Side-chain substitutions in an antibody Fv designed against ThiS

The target, thiamine biosynthesis protein ThiS from Capnocytophaga: MEITINNQSVHFEKQPLLEELVLSFTSGKINGIAVALNGKVIAKEQWTATLVNTSDNVLIITATQGG

The starting Fv: VH: QVQLPESGPRLVKPSETLSLTCSVSGESINGRLTGWTWIRQHPGKGLEWIGNIYRIGMILYSPSLKTRLTISIDTSKNQFYLRLNSATAADTAVYYCARLSYKKLGGDYDGEAIDVWGQGTTVTVSS VL: DIVMTQSPLSLPVTPGEPASISCRSSQSYNDYGGPLDPDWYLQKPGQSPQLLIYLTSTRASGVPDRFSGSGSGTYFTLKISRVEAEDVGVYYCMQNDLTLYTFGQGTKVEIK

A model of the two together, with the target as the first chain:
């Protein structure tokens, strides 16, 4: 299945829950991260209950950016 | 007890493909929130990261190797693989496979670490 | 890309001495704008690397408390309060980021 994460197309063999996708993409560094799925922010408490589907658009943003 | 033996040809000719297998034992490669990684060490040199594959099939490649590199996983055999095309003498190294585990701090995930390493296998690229 | 630079590259020690190894990064933030949190690995002679410290300061399971990690920003330190003969080997710091895992060059600790 193919999904977009931060404007990059990413292939997955198995349909992930949002938590697993975010952990894999961020190498487990989730403090200070906000996640939007198809333009809607998903609260951290809901990541374990949110499935990601083919062609979904995931945006992972930090609260602190820049140097 | 998790073990990660590496296997494959010890001698590879220049321009040929370097191919290695990591056989995971003591744990399912398809279980829980884990990732799998390849790392190499050139003679007399330090460690160099090659790439990661996660059980959901997401793959990260070292930018310096990306154009020649394929990492894959076979959950039915409990193995993951390294292929490096167009090998040169500069690819001579000890190759390690290893496990990535997510780490918690204060109840939340706050990173990952390479916590189980294979014994390493030496690959020489020479005519 | 983040570059990790270790110092010193060679560290001869006497057993019972303290030892300190530094790791300096080329920037203070990762791809998500957060702080760096390097790991430390030890490769004993003839062995595979092993995890010592992760997330800057957390000791891995089974690592003696004479090992400690600290630091922030661009400067990180591994300290051994009293070096033992079994501590010889090459120490590596490592920082991972979205697309790159970067090891320092290694610091060889040996008995003088």
């Amino acid at each position: 299945m193919e999904i977009t994460i931060n404007n990059q197309s990413v292939h997955f063999e198995k349909q992930p829950l949002l938590e697993e996708l975010v952990l894999s993409f961020t190498s487990g560094k989730i403090n200070g991260i906000a996640v939007a799925l198809n333009g809607k922010v998903i609260a951290k408490e809901q990541w374990t209950a949110t499935l990601v589907n083919t062609s979904d658009n995931v945006l992972i943003i930090t609260a602190t950016q820049g140097g | 007890q998790v073990q990660l033996p590496e296997s494959g040809p010890r001698l590879v000719k220049p321009s040929e493909t370097l191919s290695l297998t990591c056989s995971v034992s003591g744990e399912s490669i398809n279980g829980r929130l884990t990732g799998w990684t390849w790392i190499r060490q050139h003679p007399g040199k330090g460690l160099e990261w090659i790439g990661n594959i996660y059980r959901i099939g997401m793959i990260l490649y070292s930018p310096s190797l990306k154009t020649r590199l394929t990492i894959s996983i076979d959950t039915s055999k409990n193995q993951f693989y390294l292929r490096l095309n167009s090998a040169t003498a500069a690819d001579t190294a000890v190759y390690y496979c290893a496990r990535l585990s997510y780490k918690k701090l204060g109840g939340d995930y706050d990173g990952e670490a390479i916590d189980v390493w294979g014994q390493g296998t030496t690959v020489t690229v020479s005519s | 890309d983040i570059v990790m630079t270790q110092s010193p590259l060679s560290l001869p020690v006497t057993p019972g001495e303290p030892a300190s190894i530094s790791c300096r990064s080329s920037q203070s933030y990762n791809d998500y704008g957060g702080p760096l949190d390097p790991d430390w690995y030890l490769q004993k002679p003839g062995q595979s690397p092993q995890l010592l410290i992760y997330l800057t300061s957390t000791r891995a399971s089974g690592v003696p408390d004479r090992f400690s990690g600290s630091g922030s920003g661009t400067y990180f330190t591994l300290k051994i309060s009293r070096v033992e003969a079994e501590d010889v080997g090459v120490y590596y710091c490592m920082q991972n980021d979205l697309t790159l895992y970067t090891f320092g060059q290694g610091t060889k600790v040996e008995i003088k």

The site centred on a target helix bearing Glu19, Glu20, Leu23, Ser24 and Phe25. It was flanked by a strand carrying Phe12 and by the loop from Ser27 to Asn31, with Lys44 nearby. CDR-H1 and CDR-H2 met the helix, while CDR-H3 and the light chain gathered around the loop. Binder residues are prefixed H: or L: and numbered sequentially along each chain, and target residues have no prefix. All structures and binding effects were computed, and would need confirming by experiment. Each mutant was compared with the parent sequence, the best design up to that point.

With arginine in place of H:Tyr109, the predicted binding outlook was strongly negative. The tyrosine, in CDR-H3, had rested against Leu23 and Ile30, whereas the mutant could not be placed on the target with confidence. A flexible, charged side chain was probably a poor replacement for a ring on this hydrophobic patch.

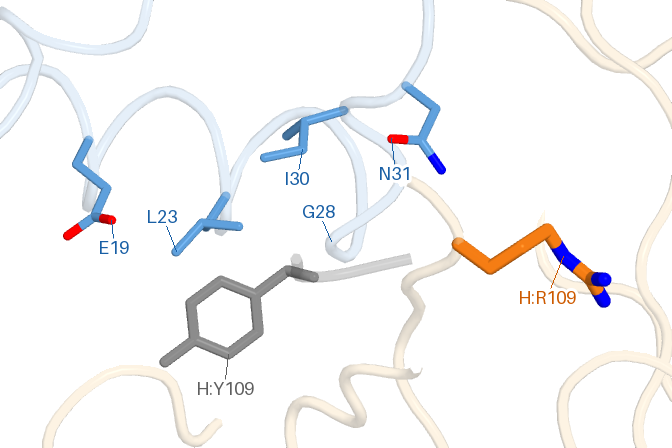
Arginine (orange) in place of H:Tyr109 (gray), laid onto the parent's pose near target residues Leu23 and Ile30 (blue). Throughout, dashed lines are the polar contacts of just the one model drawn; the text counts only contacts that most of the models share.

Should tyrosine be adopted in place of H:Leu33, the prediction ran, the target would be held more tightly. The leucine, in CDR-H1, had packed against Glu20. Tyrosine lay against Glu19 and Leu23 and hydrogen-bonded to Glu19, suggesting that a ring with a polar tip suited this partly acidic, partly hydrophobic surface. Neighbouring H:Arg32 also gained packing on Leu17 and Glu20 and a salt bridge to the latter, although H:Tyr102 lost a hydrogen bond to Ser24. This mutant became the parent sequence.

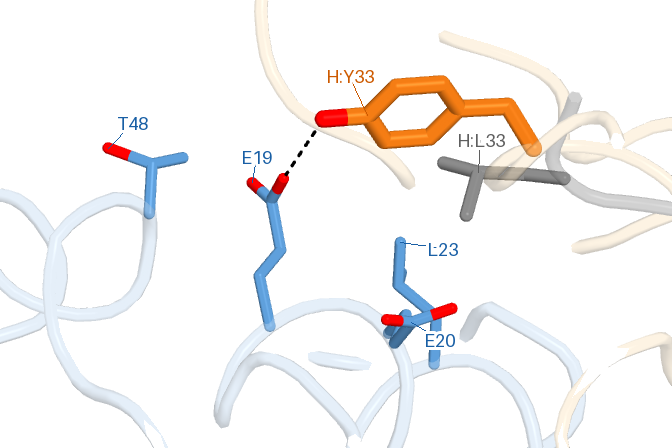
Tyrosine in place of H:Leu33, with Glu19, Glu20 and Leu23.

The mutant with asparagine in place of H:Asp110 was predicted to bind about as tightly as the parent sequence, and was not retained. This CDR-H3 position kept its backbone hydrogen bond to Gly28 but lost a hydrogen bond to Asn31, and H:Ile56 lost its backbone bond to Lys14. The aspartate's charge appeared dispensable, perhaps because the main chain supplied the important contact.

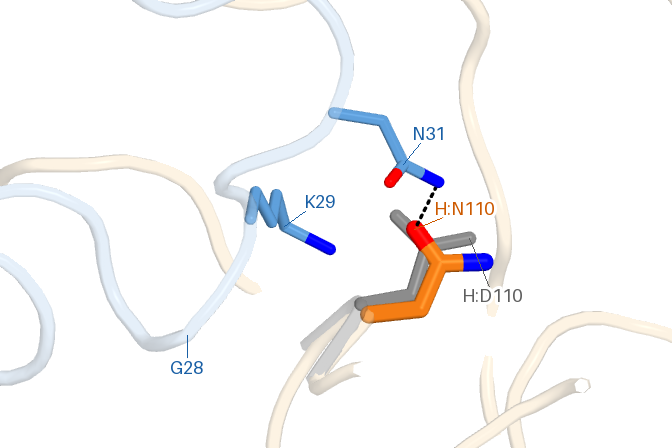
Asparagine in place of H:Asp110, with Gly28, Lys29 and Asn31.

For phenylalanine in place of H:Met58, the computed outlook for binding was positive. The methionine, in CDR-H2, had packed on Ser24 and Phe25. The ring preserved these contacts and extended to Val10 and Phe12, plausibly filling the hydrophobic space between helix and strand more completely. The substitution was carried forward.

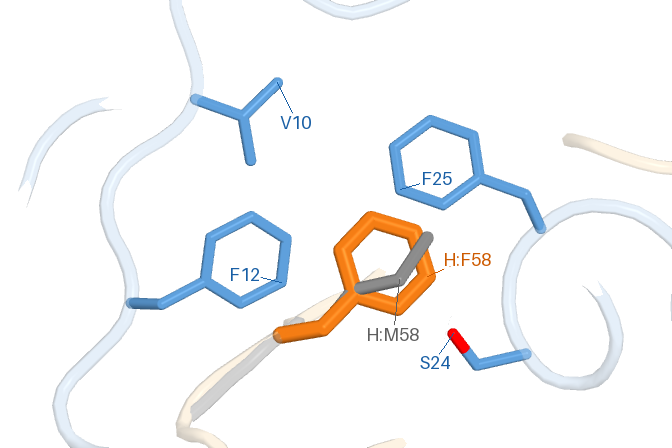
Phenylalanine in place of H:Met58, with Val10, Phe12, Ser24 and Phe25.

Were glutamate adopted in place of H:Asp108, the target was expected to be held equally tightly. Both acids formed a salt bridge from CDR-H3 to Lys44, whose flexibility probably accommodated either length. Glutamate also packed on Ile30, without evident benefit, and the aspartate stayed.

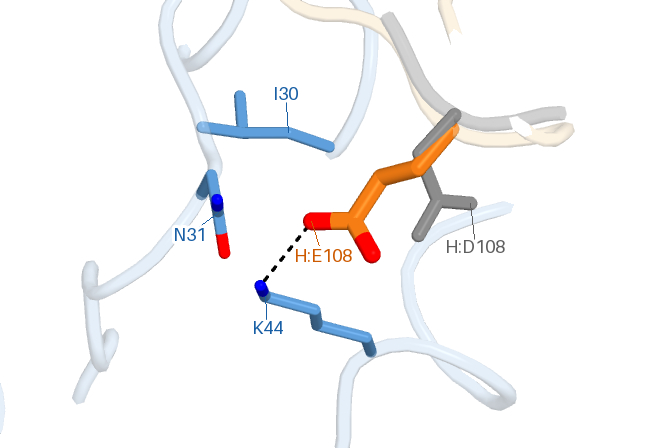
Glutamate in place of H:Asp108, with Ile30, Asn31 and Lys44.

The mutant with histidine in place of H:Arg55 and phenylalanine in place of H:Tyr102 was predicted to bind more tightly than the parent sequence. In CDR-H2, the arginine had formed a salt bridge with Glu20 but lay close to the like charge of Lys14. Histidine, usually uncharged, hydrogen-bonded to Glu20 and may have relieved that repulsion. In CDR-H3, phenylalanine kept the tyrosine's packing on Leu23, Ser27 and Gly28 while giving up its hydrogen bond to the Ser24 backbone.

Elsewhere, H:Tyr109 gained a backbone hydrogen bond with Ile30 and L:Asn96 a hydrogen bond to Ser27, while H:Asn30 lost its bond to Lys14 and H:Arg32 its packing on Leu17. Neither substitution was tested alone, so the gain could not be assigned to either. Both entered the parent sequence.

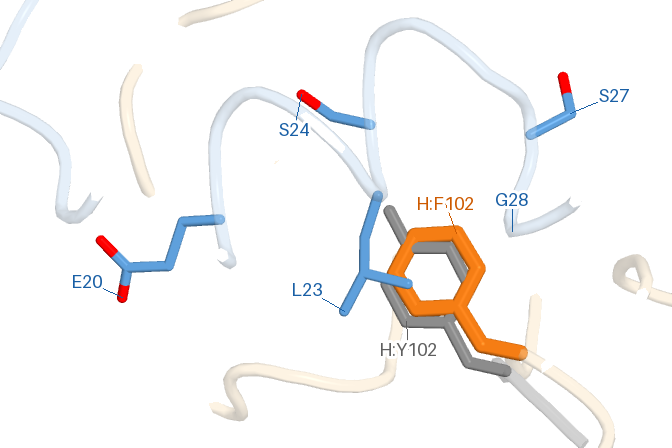
Phenylalanine in place of H:Tyr102, with Leu23, Ser24, Ser27 and Gly28.

Tryptophan in place of H:Gly111 had a negative predicted binding outlook. It kept the glycine's backbone hydrogen bond to Gly28 and added packing on Lys29, and the light chain gained contacts with Phe25, Thr26 and Lys29. However, H:Tyr109 lost its packing and backbone bond with Ile30, and H:Asp110 its backbone bond with Gly28. The bulky ring seemed to have disturbed the close pairing of CDR-H3 with the target loop, and glycine was kept.

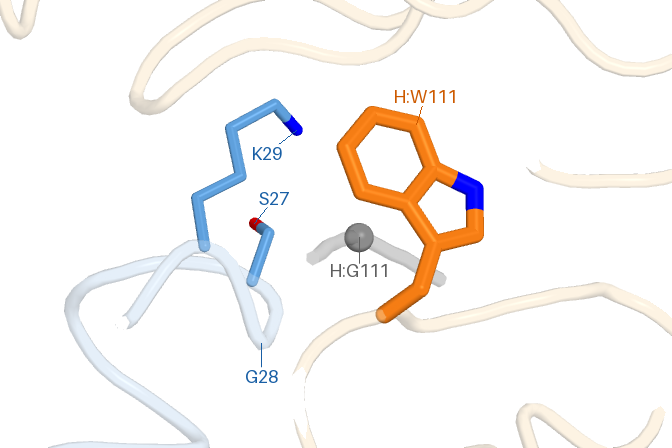
Tryptophan in place of H:Gly111, with Ser27, Gly28 and Lys29.

If aspartate were adopted in place of H:Tyr33, the modelled Fv would hold the target more weakly. The tyrosine's packing on Glu19 and Leu23 and its hydrogen bond to Glu19 gave way to no stable contact. H:Asp110 gained a hydrogen bond to Asn31, but H:Tyr109 lost its backbone bond with Ile30. Aspartate was probably too short, and its charge ill suited to the nearby glutamates, so tyrosine remained.

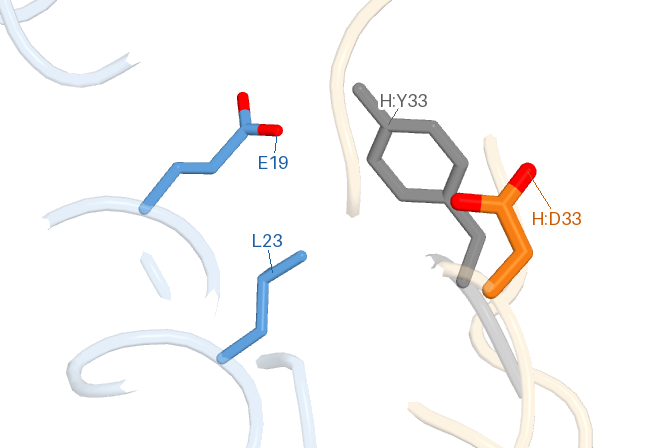
Aspartate in place of H:Tyr33, with Glu19 and Leu23.

The mutant carrying phenylalanine in place of L:Tyr32 was computed to bind about as tightly as the parent sequence, which was left unchanged. This CDR-L1 ring moved from Phe25 to Ile60, exchanging one hydrophobic partner for another. The hydroxyl apparently contributed little.

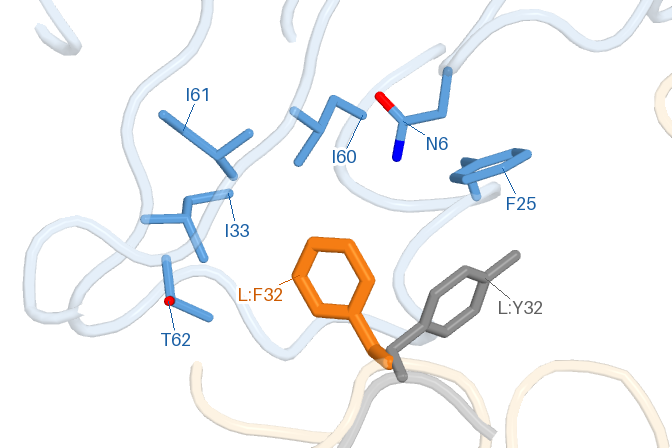
Phenylalanine in place of L:Tyr32, with Phe25, Ile60 and Thr62.

With asparagine in place of H:Phe102, the predicted outlook for binding was negative. The smaller, polar side chain still touched Leu23 but no longer covered Ser27 and Gly28. The backbone bonds from H:Tyr109 to Ile30 and H:Asp110 to Gly28 disappeared, as did the bond from L:Asn96 to Ser27, although L:Leu98 gained packing on Phe25. The ring, which was retained, may therefore have helped to seat the loops around it.

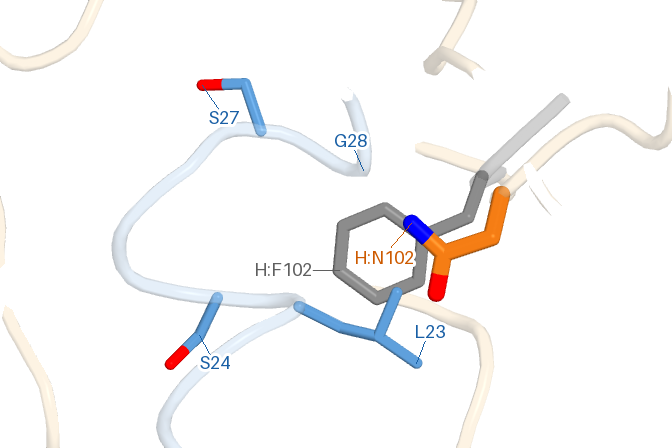
Asparagine in place of H:Phe102, with Leu23, Ser27 and Gly28.

Should alanine be adopted in place of L:Leu98, the target was predicted to be held just as tightly. The leucine, in CDR-L3, had packed on Thr26 and Lys29, whereas alanine only grazed Phe25. L:Tyr32 gained packing on Thr26 and a hydrogen bond to the Phe25 backbone, possibly offsetting the loss. The substitution was not carried forward.

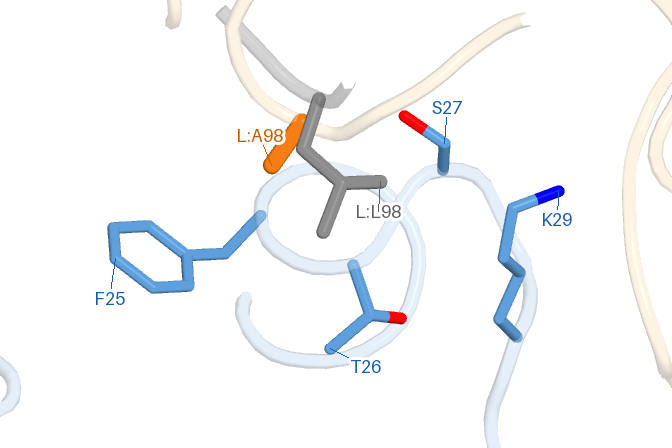
Alanine in place of L:Leu98, with Phe25, Thr26 and Lys29.

The mutant with aspartate in place of L:Asn96 was expected to bind about as tightly as the parent sequence, and was set aside. This CDR-L3 position traded a hydrogen bond to Ser27 for a salt bridge with Lys29, and L:Tyr32 gained packing on Ile60. Since L:Asp37 already paired with Lys29 in the parent, another acid may have had little to add.

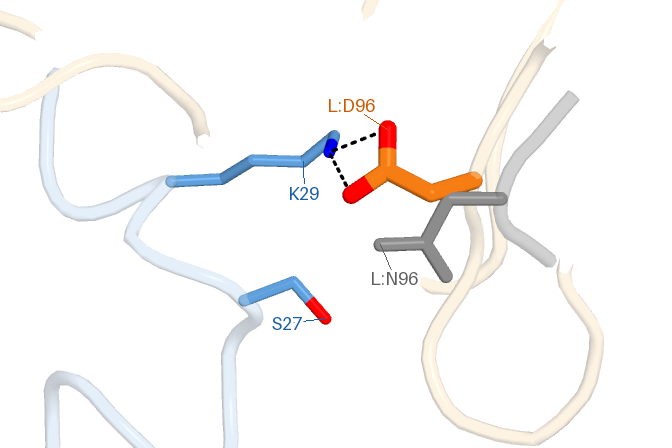
Aspartate in place of L:Asn96, with Ser27 and Lys29.

For isoleucine in place of H:Phe102, the computed binding outlook was strongly negative. Like asparagine, it kept contact with Leu23 but left Ser27 and Gly28. H:Tyr109 lost its backbone bond with Ile30 and L:Leu98 its packing on Lys29, while H:Asp110 gained a bond to Asn31 and L:Tyr32 packing on Thr26. Hydrophobicity alone thus seemed insufficient, with the reach and flatness of a ring the likelier requirement. The contacts did not explain why isoleucine fared worse than asparagine. Phenylalanine stayed.

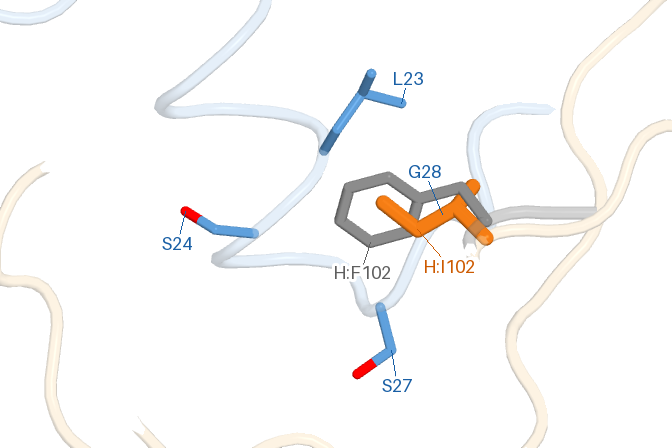
Isoleucine in place of H:Phe102, with Leu23, Ser27 and Gly28.

Were serine adopted in place of L:Asn30, the predicted hold on the target would be about the same. The asparagine, in CDR-L1, had only brushed Lys29, and serine made no lasting contact, so there was probably little to lose. The parent sequence was kept.

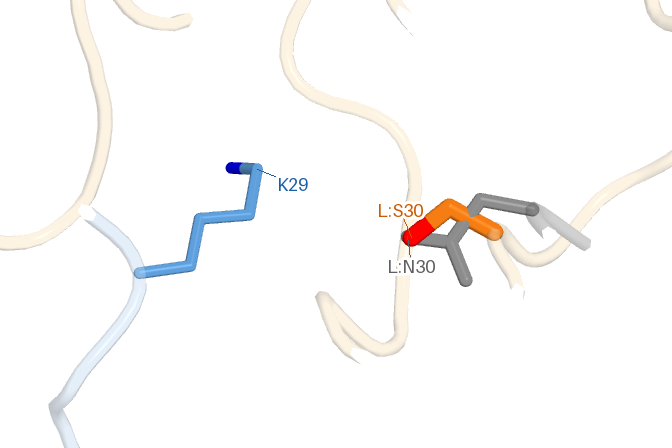
Serine in place of L:Asn30, with Lys29.

The mutant with phenylalanine in place of L:Tyr32 and leucine in place of L:Gly34 was predicted to bind about as tightly as the parent sequence. The ring left Phe25 for Ile60, Ile61 and Thr62. Leucine packed on Lys29 and Thr62 where glycine had made no stable contact, while L:Leu98 lost its packing on Lys29. As the phenylalanine alone had also been neutral, the added bulk in CDR-L1 appeared to bring no net benefit, and neither substitution was retained.

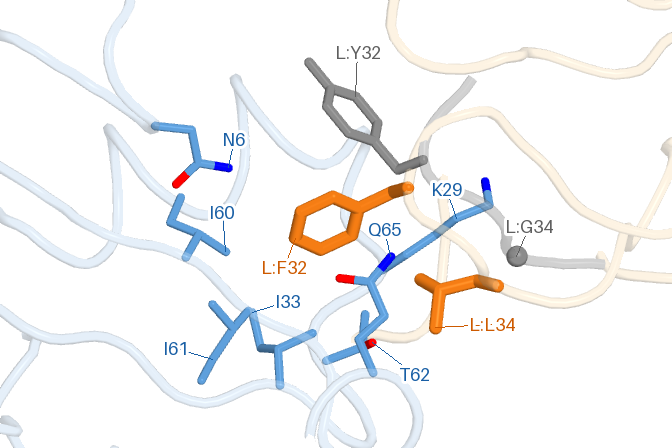
Phenylalanine in place of L:Tyr32 and leucine in place of L:Gly34, with Lys29, Ile60, Ile61 and Thr62.

The best design overall differed from the start at H:Tyr33, H:His55, H:Phe58 and H:Phe102. It was predicted to bind far better than the starting Fv, and its interface was modelled with confidence.

Its sequence: VH: QVQLPESGPRLVKPSETLSLTCSVSGESINGRYTGWTWIRQHPGKGLEWIGNIYHIGFILYSPSLKTRLTISIDTSKNQFYLRLNSATAADTAVYYCARLSFKKLGGDYDGEAIDVWGQGTTVTVSS VL: DIVMTQSPLSLPVTPGEPASISCRSSQSYNDYGGPLDPDWYLQKPGQSPQLLIYLTSTRASGVPDRFSGSGSGTYFTLKISRVEAEDVGVYYCMQNDLTLYTFGQGTKVEIK

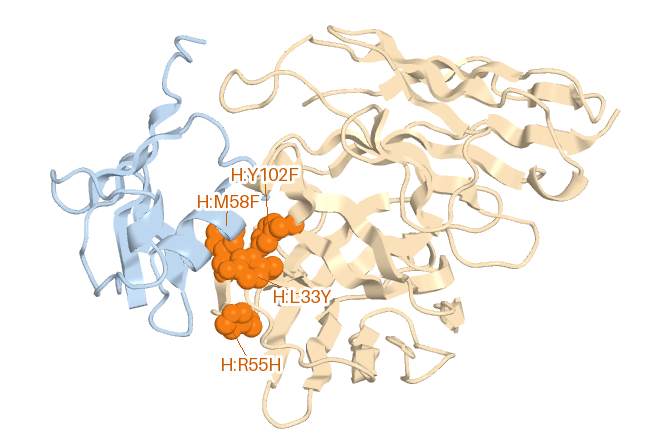
The final complex, with the target in pale blue, the Fv in pale orange and the side chains that differ from the start as orange spheres.

The predictions favored an interface carried by aromatic heavy-chain residues. These were tyrosine at H:33 against Glu19 and Leu23, phenylalanine at H:58 between Val10, Phe12 and Phe25, a flat ring at H:102 over Leu23, Ser27 and Gly28, and tyrosine at H:109 on Leu23 and Ile30. Glycine at H:111 suited the backbone pairing of CDR-H3 with the target loop, and either acid served at H:108 opposite Lys44. Histidine at H:55, between Glu20 and Lys14, was favored only as tested, together with phenylalanine at H:102. The light-chain positions sampled were tolerant but offered no gain. The predictions argued against aspartate at H:33, arginine at H:109, a bulky ring at H:111, and shorter non-aromatic side chains at H:102, whether polar or hydrophobic.